# Nanobody swaps against ribosomal protein bS18

The target is bS18 from Pseudomonadota, a protein of the small ribosomal subunit. Its site combines a basic N-terminal stretch, a mixed patch of charged and small residues, and a hydrophobic cluster.

Target sequence: MARDMFKRRRYCRFSAEGIKQVDYKDVDLLKDFINENGKIIPARITGTKAKYQRQLTTAVKRARFLALLPYTDKH

Starting nanobody (VHH): QVQLVESGGGSAQPGGSLRLSCAVSGSIRKLLSVGWFRQAPGKQRELVARIIKSRDSTNYADSVKGRFTISRDNGWNTVYLQSNSLKPEDSAVYYCNVLSRGRRSYEIDEYWGQGTQVTVSS

A model of the two together, with the target as the first chain:
């Protein structure tokens, strides 16, 4: 008899994908952590480890300053 | 639904070998990693070995480096742990673990098998 062994929980995506350092030039990755209002999604929601959350925040600010990442996707 | 079925556990003598297998089936959005954890009585569950798919890279616990080898088939349907030079301290329940992308872009779904007992006699 097969049994469903699913256990969903908050887990750091950076750890799961083996990302060592959050790169501000990887705008597609950064966008995955920004909500519709342009705010960085809190670690308590995403499960991001504190060290990666700090890097993510810095990377997003840097990418926006350098015009690599828009502040909003709306026209 | 995702199903993880472990096999290959059992008893071994010190210095012996066991080959653990984990059959992975079901609908997985995007497989990110496969691995093995273990838990001995009175201890916390600990990572033994993991393969991160995107990098095709492996991580091993220091206690098993050089003795254990994690591998997988080409389709990522079966994950193996070749456990050589077994010691009594390797006795534990071994769990198959899979991480996949969840519904939301930042979410990770984690799956566990039921576990398979490995017992190394002293």
């Amino acid at each position: 008899m097969a049994r469903d062994m699913f256990k969903r929980r908050r887990y750091c995506r950076f750890s799961a994908e083996g990302i060592k350092q959050v790169d501000y030039k990887d705008v597609d990755l950064l966008k995955d952590f920004i909500n519709e209002n342009g705010k960085i999604i809190p670690a308590r929601i995403t499960g991001t480890k504190a060290k990666y959350q700090r890097q993510l925040t810095t990377a997003v600010k840097r990418a926006r300053f350098l015009a690599l990442l828009p502040y909003t996707d709306k026209h | 639904q995702v199903q993880l079925v472990e096999s290959g556990g059992g008893s071994a003598q010190p210095g012996g070998s066991l080959r653990l297998s984990c059959a992975v089936s079901g609908s997985i959005r995007k497989l990110l990693s496969v691995g093995w954890f273990r838990q001995a009585p009175g201890k916390q569950r600990e990572l033994v070995a993991r393969i991160i798919k995107s990098r095709d890279s492996t991580n091993y616990a220091d206690s098993v480096k050089g003795r254990f080898t994690i591998s997988r088939d080409n389709g990522w349907n079966t994950v193996y742990l070749q456990s050589n030079s077994l010691k009594p301290e390797d006795s534990a329940v071994y769990y198959c673990n899979v991480l996949s992308r969840g519904r939301r872009s930042y979410e990770i779904d984690e799956y566990w098998g039921q576990g398979t007992q490995v017992t190394v006699s002293s």

Numbering is sequential along each chain, with no antibody scheme. At the start, the binder's CDR2 lies against target E17 and G18, while CDR3 runs from the basic K7–R9 stretch past R13 to the F33, I41 and I45 cluster. All structures and effects on binding here are computational predictions, and none is measured. Every swap is made in the binder and compared with the current lead, initially the starting design.

## Round 1: R55M

R55M leaves predicted affinity essentially unchanged. In CDR2, arginine hydrogen-bonds to the backbone of target E17 and G18, whereas methionine only packs on G18. Those bonds appear dispensable, and the lead stays.

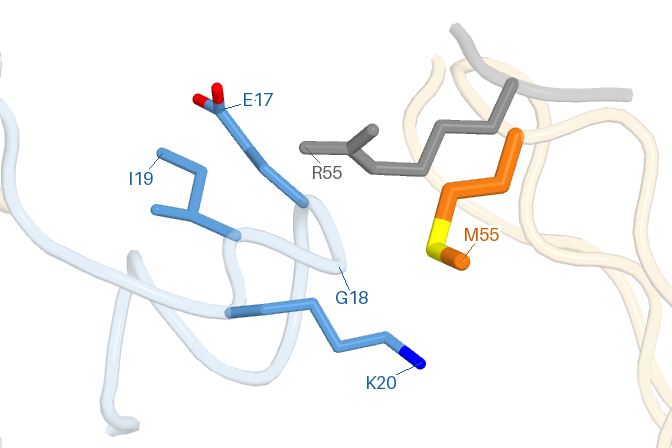
R55M beside target E17, G18 and I19, with the old side chain gray, the new one orange and target residues blue. Here and below, any dashes link polar atoms that lie close in one sampled model; the text goes by what most predictions agree on, which may be fewer bonds.

## Round 2: L99Y/Y106M

L99Y/Y106M is predicted to weaken binding sharply. In the lead's CDR3, L99 rests on target Y11 and A16, and Y106 covers F33, I41, I45 and T46. The variant cannot be placed reliably, so the cost of enlarging one side chain cannot be separated from that of removing the other's ring.

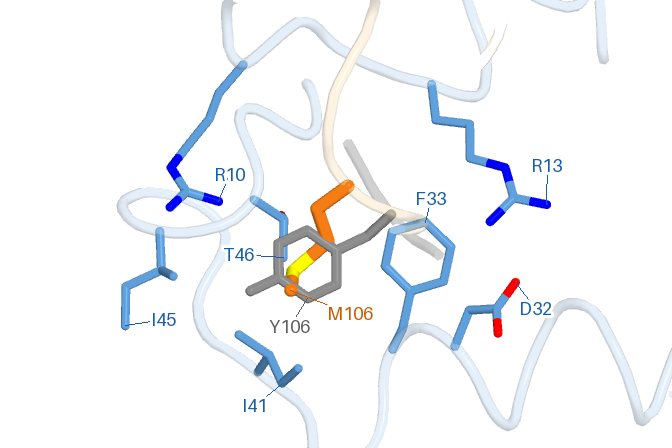
Y106M near target F33, I41, I45 and T46.

## Round 3: R55H

R55H comes out level in the prediction. Histidine gives up arginine's backbone hydrogen bonds and only grazes target E17, further suggesting that position 55 contributes little in this pose. The lead is unchanged.

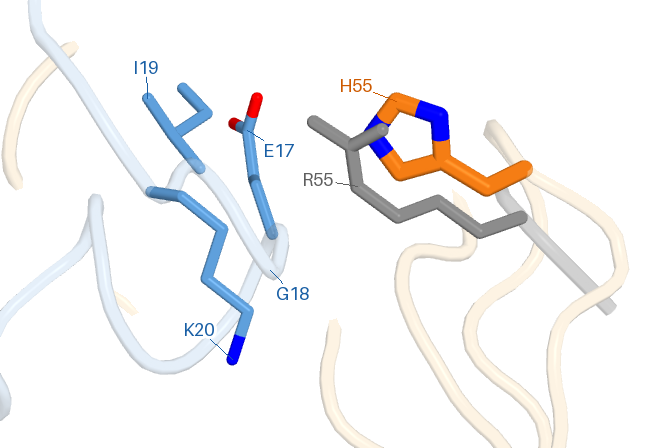
R55H alongside target E17, G18 and I19.

## Round 4: L99I/S105Y

L99I/S105Y brings a large predicted loss. Binder S105, in CDR3, hydrogen-bonds through its backbone to target R13 and also bonds to the backbone of D32. A ring here, or branching near the backbone at 99, might disturb the loop, but no dependable pose emerges to check.

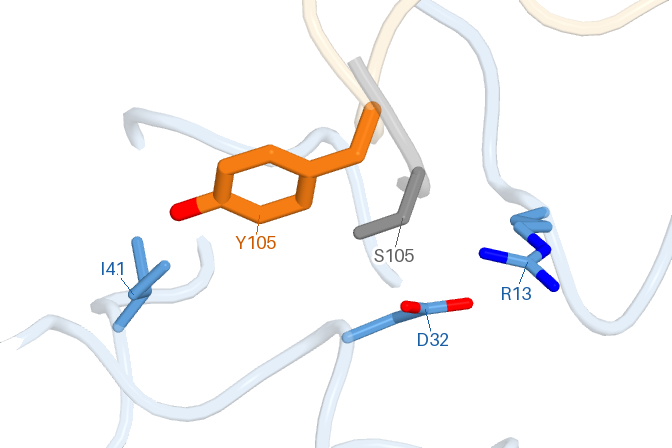
S105Y near target R13, D32 and I41.

## Round 5: I52A/S105Y

With I52A/S105Y, predicted affinity decreases. Alanine removes most of a CDR2 side chain that packs on target E17 and G18, and the pose is again uncertain. Tyrosine at 105 is suspect after appearing in both losses, though it is never tested alone.

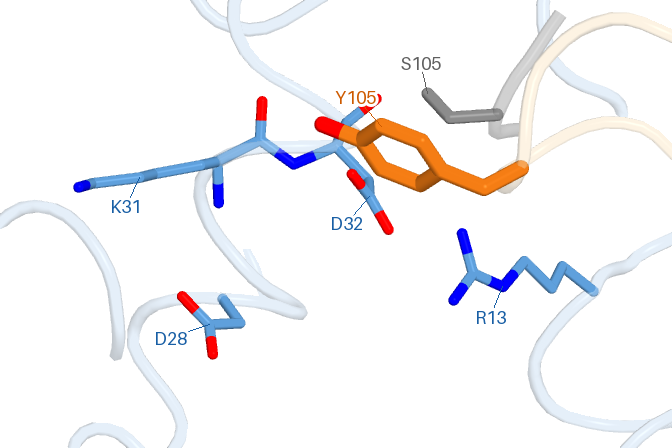
S105Y laid onto the earlier design's pose, near target R13, K31 and D32.

## Round 6: S105P/I108G

S105P/I108G underperforms in silico. Proline keeps the backbone bond to target R13 but loses serine's bond to D32. Glycine, also in CDR3, trades isoleucine's packing on target Y11, R13 and A16 for a backbone bond to R9, and binder L99 leaves A16. The lost packing is a plausible cause.

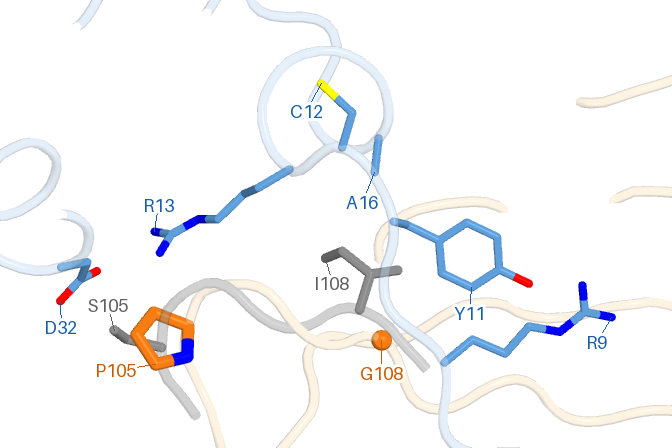
I108G and S105P with target R9, Y11, R13, A16 and D32.

## Round 7: R50K/L99V/I108F

R50K/L99V/I108F comes out behind in the prediction. All three positions border target Y11, although R50 in CDR2 hardly reaches it. Shrinking 99 while enlarging 108 may spoil their shared fit, but the placement is too uncertain to say.

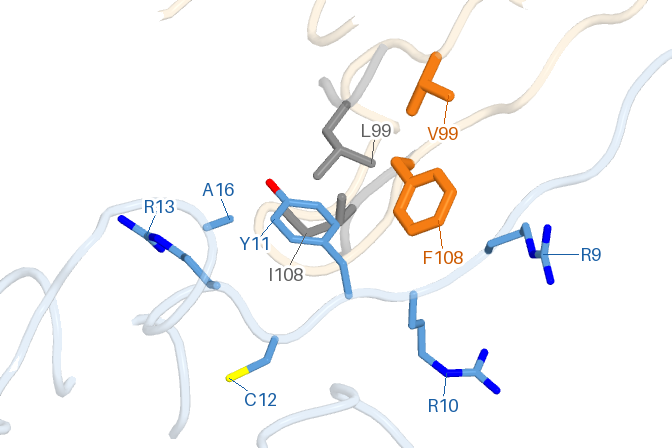
I108F and L99V near target Y11, R13 and A16.

## Round 8: I108V

I108V increases predicted affinity and becomes the current lead. Valine, one carbon smaller, still packs on target Y11, R13 and A16, while binder D109 loses its salt bridge to R8. The contacts do not explain the gain, though a compact side chain may simply fit more easily.

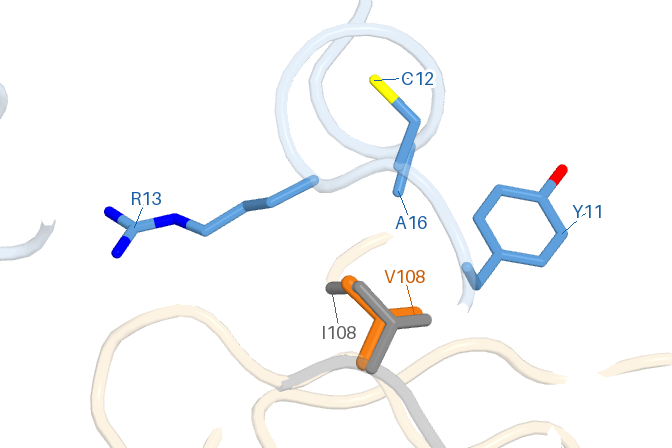
I108V against target Y11, R13 and A16.

## Round 9: I52L/Y106K/V108A

I52L/Y106K/V108A falls far behind in the prediction and yields no trustworthy pose. Lysine brings a charge to the position facing the target's hydrophobic cluster, and alanine trims the side chain against Y11, R13 and A16. Either could hurt, and the role of I52L is unresolved.

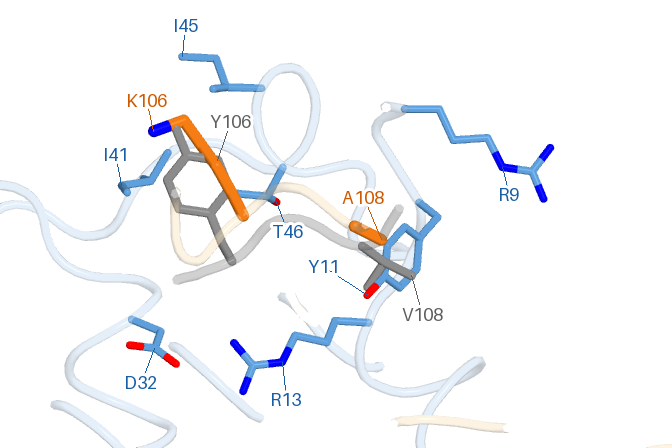
Y106K and V108A near target Y11, R13, I41 and I45.

## Round 10: S105Q/Y106T

S105Q/Y106T produces a steep drop in predicted affinity. Glutamine retains the backbone bond to target R13 and packing on D32, but not the hydrogen bond to D32. Threonine touches target F33 and T46 yet no longer reaches I41 or I45. Uncovering these isoleucines is the likelier cost.

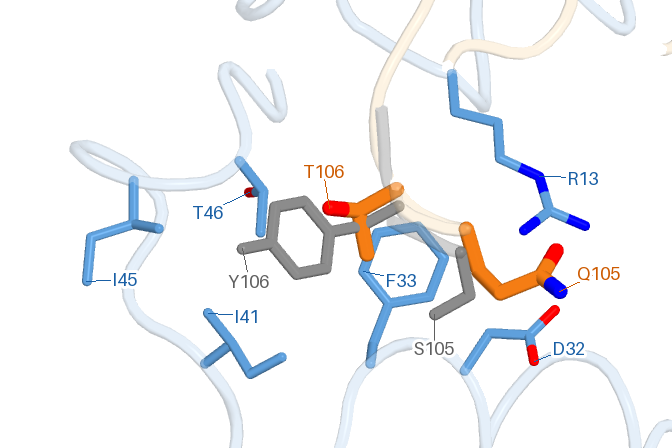
Y106T and S105Q with target R13, D32, F33, I41, I45 and T46.

## Round 11: S105D

S105D makes no appreciable predicted difference, so the lead stays. Aspartate keeps the backbone bond to target R13, loses the bond to D32 and puts a like charge beside that residue. This tolerance suggests that serine's hydroxyl is unnecessary and points toward Y106T in the previous round.

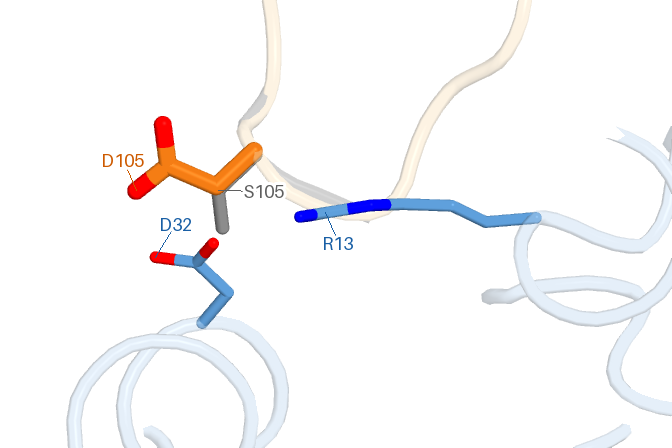
S105D beside target R13 and D32.

## Round 12: S54R/Y106F

S54R/Y106F ties with the lead in silico and is not kept. Phenylalanine preserves tyrosine's packing on the target cluster, suggesting that the ring matters more than the hydroxyl. In CDR2, arginine replaces a hydrogen bond to the target E17 backbone with salt bridges to E17 and D26, perhaps offset by its closeness to positive R13.

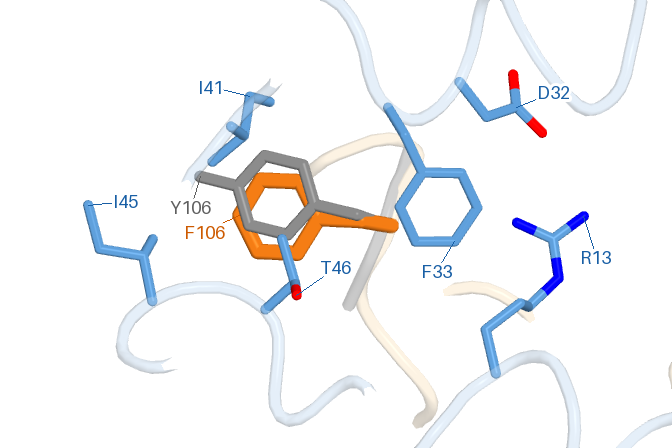
Y106F against target F33, I41, I45 and T46.

## Round 13: S54H/L99Y

S54H/L99Y is a predicted loss. The pose shifts, with histidine bonding to target D26 and tyrosine packing on A16 and E17 instead of Y11 and A16. Binder I52 loses target E17 and G18, and V108 loses A16. The larger side chains may displace their neighbors.

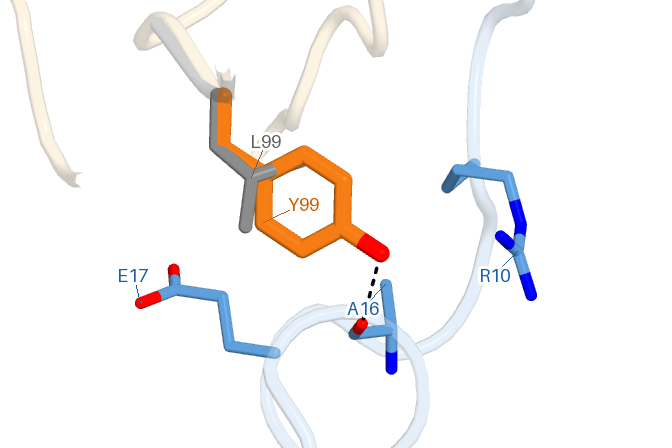
L99Y near target R10, A16 and E17, with the old binder laid onto the new pose.

## Round 14: R101L/S105R

R101L/S105R is predicted to strengthen binding and takes over as the current lead. Leucine at CDR3 position 101 still packs on target R13, shedding both a like-charge pairing with it and a salt bridge to E17. R105 keeps the backbone bond to R13 and adds a salt bridge to target D32, though its own charge lies near R13. Moving the arginine toward D32 may suit this patch, but neither swap is isolated.

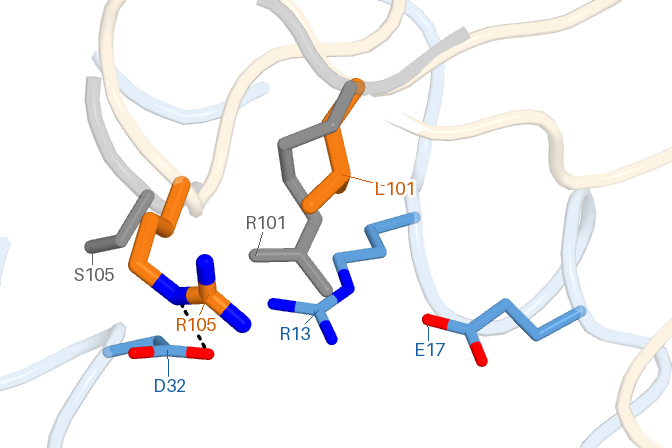
S105R and R101L with target R13, E17 and D32.

## Round 15: R50Y/L99D/Y106D

R50Y/L99D/Y106D underperforms badly in silico, leaving no reliable pose. It replaces the arginine that now bonds to the target S15 backbone and puts carboxylates at two hydrophobic contacts. Burying such charges is generally costly, even on a basic target.

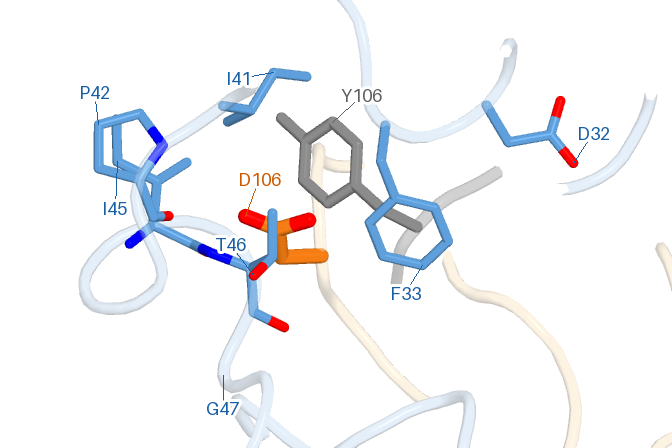
Y106D laid onto the earlier design's pose, near target F33, I41, I45 and T46.

## Round 16: I52L/R55M/L101S

I52L/R55M/L101S comes out ahead in the prediction and becomes the current lead. Leucine keeps the packing on target E17, methionine exchanges arginine's backbone bonds for packing on D26, and serine nearly lets go of R13. The pose shifts, giving binder K30 in CDR1 salt bridges to target D28 and D32, albeit near R13, and easing binder R105 away from R13's charge. This rearrangement may explain the gain, which cannot be assigned to one swap.

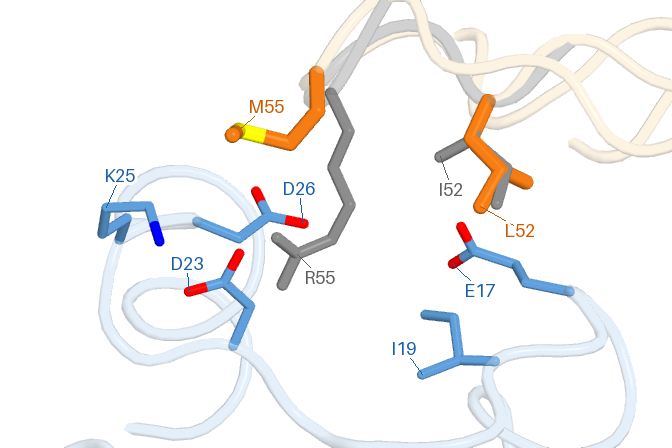
R55M and I52L near target E17, I19 and D26, with the old binder laid onto the new pose.

## Round 17: M55N/E110D

With M55N/E110D, predicted affinity decreases heavily. In the lead, CDR3 residue E110 pairs its backbone with target R8, and packs on and salt-bridges both R8 and R10. The shorter aspartate keeps only the R10 bridge, asparagine scarcely meets target D26, and the pose moves. Since position 55 tolerated earlier swaps, E110D is the stronger suspect, though those tests used a different pose.

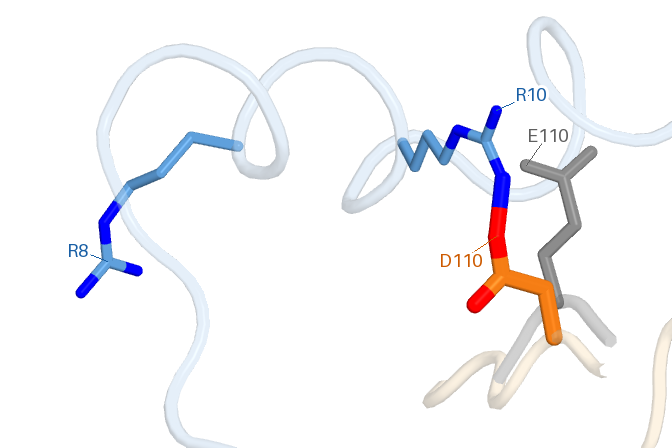
E110D beside target R8 and R10.

## The final design

The best design is the lead from round 16, which far outperforms the start in silico and has a confidently modelled interface. It carries I52L/R55M/R101S/S105R/I108V.

Final sequence: QVQLVESGGGSAQPGGSLRLSCAVSGSIRKLLSVGWFRQAPGKQRELVARILKSMDSTNYADSVKGRFTISRDNGWNTVYLQSNSLKPEDSAVYYCNVLSSGRRRYEVDEYWGQGTQVTVSS

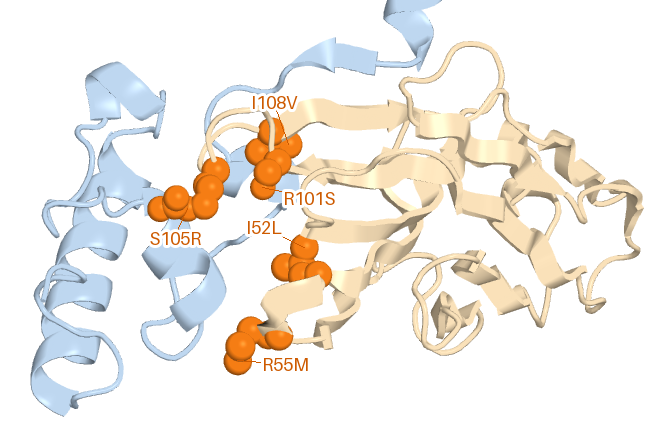
The whole final complex, with the target pale blue, the binder pale orange and side chains that differ from the start as orange spheres.

## What the target wants

The predictions favor an interface carried by CDR3, with an aromatic ring at binder 106 over target F33, I41, I45 and T46. Tyrosine or phenylalanine serves, while every variant without the ring does much worse, always alongside other swaps. At 108 they favor compact valine, the only gain traced to a single swap. Leucine is the safest choice at 99, since all variants replacing it lose ground.

Along the target's basic R8–R10 stretch, the modelled interface uses backbone pairing and the binder's acidic E107, D109 and E110, with glutamate's reach apparently useful at 110. Target D28 and D32 take positive partners, binder K30 and R105, although 105 also tolerates aspartate. Position 101 does not need its arginine beside target R13, and CDR2 accepts leucine at 52 and methionine at 55.

The predictions argue against charges at 99 or 106, tyrosine at 105, shrinking 108 below valine and shortening 110, though each warning rests on combined swaps.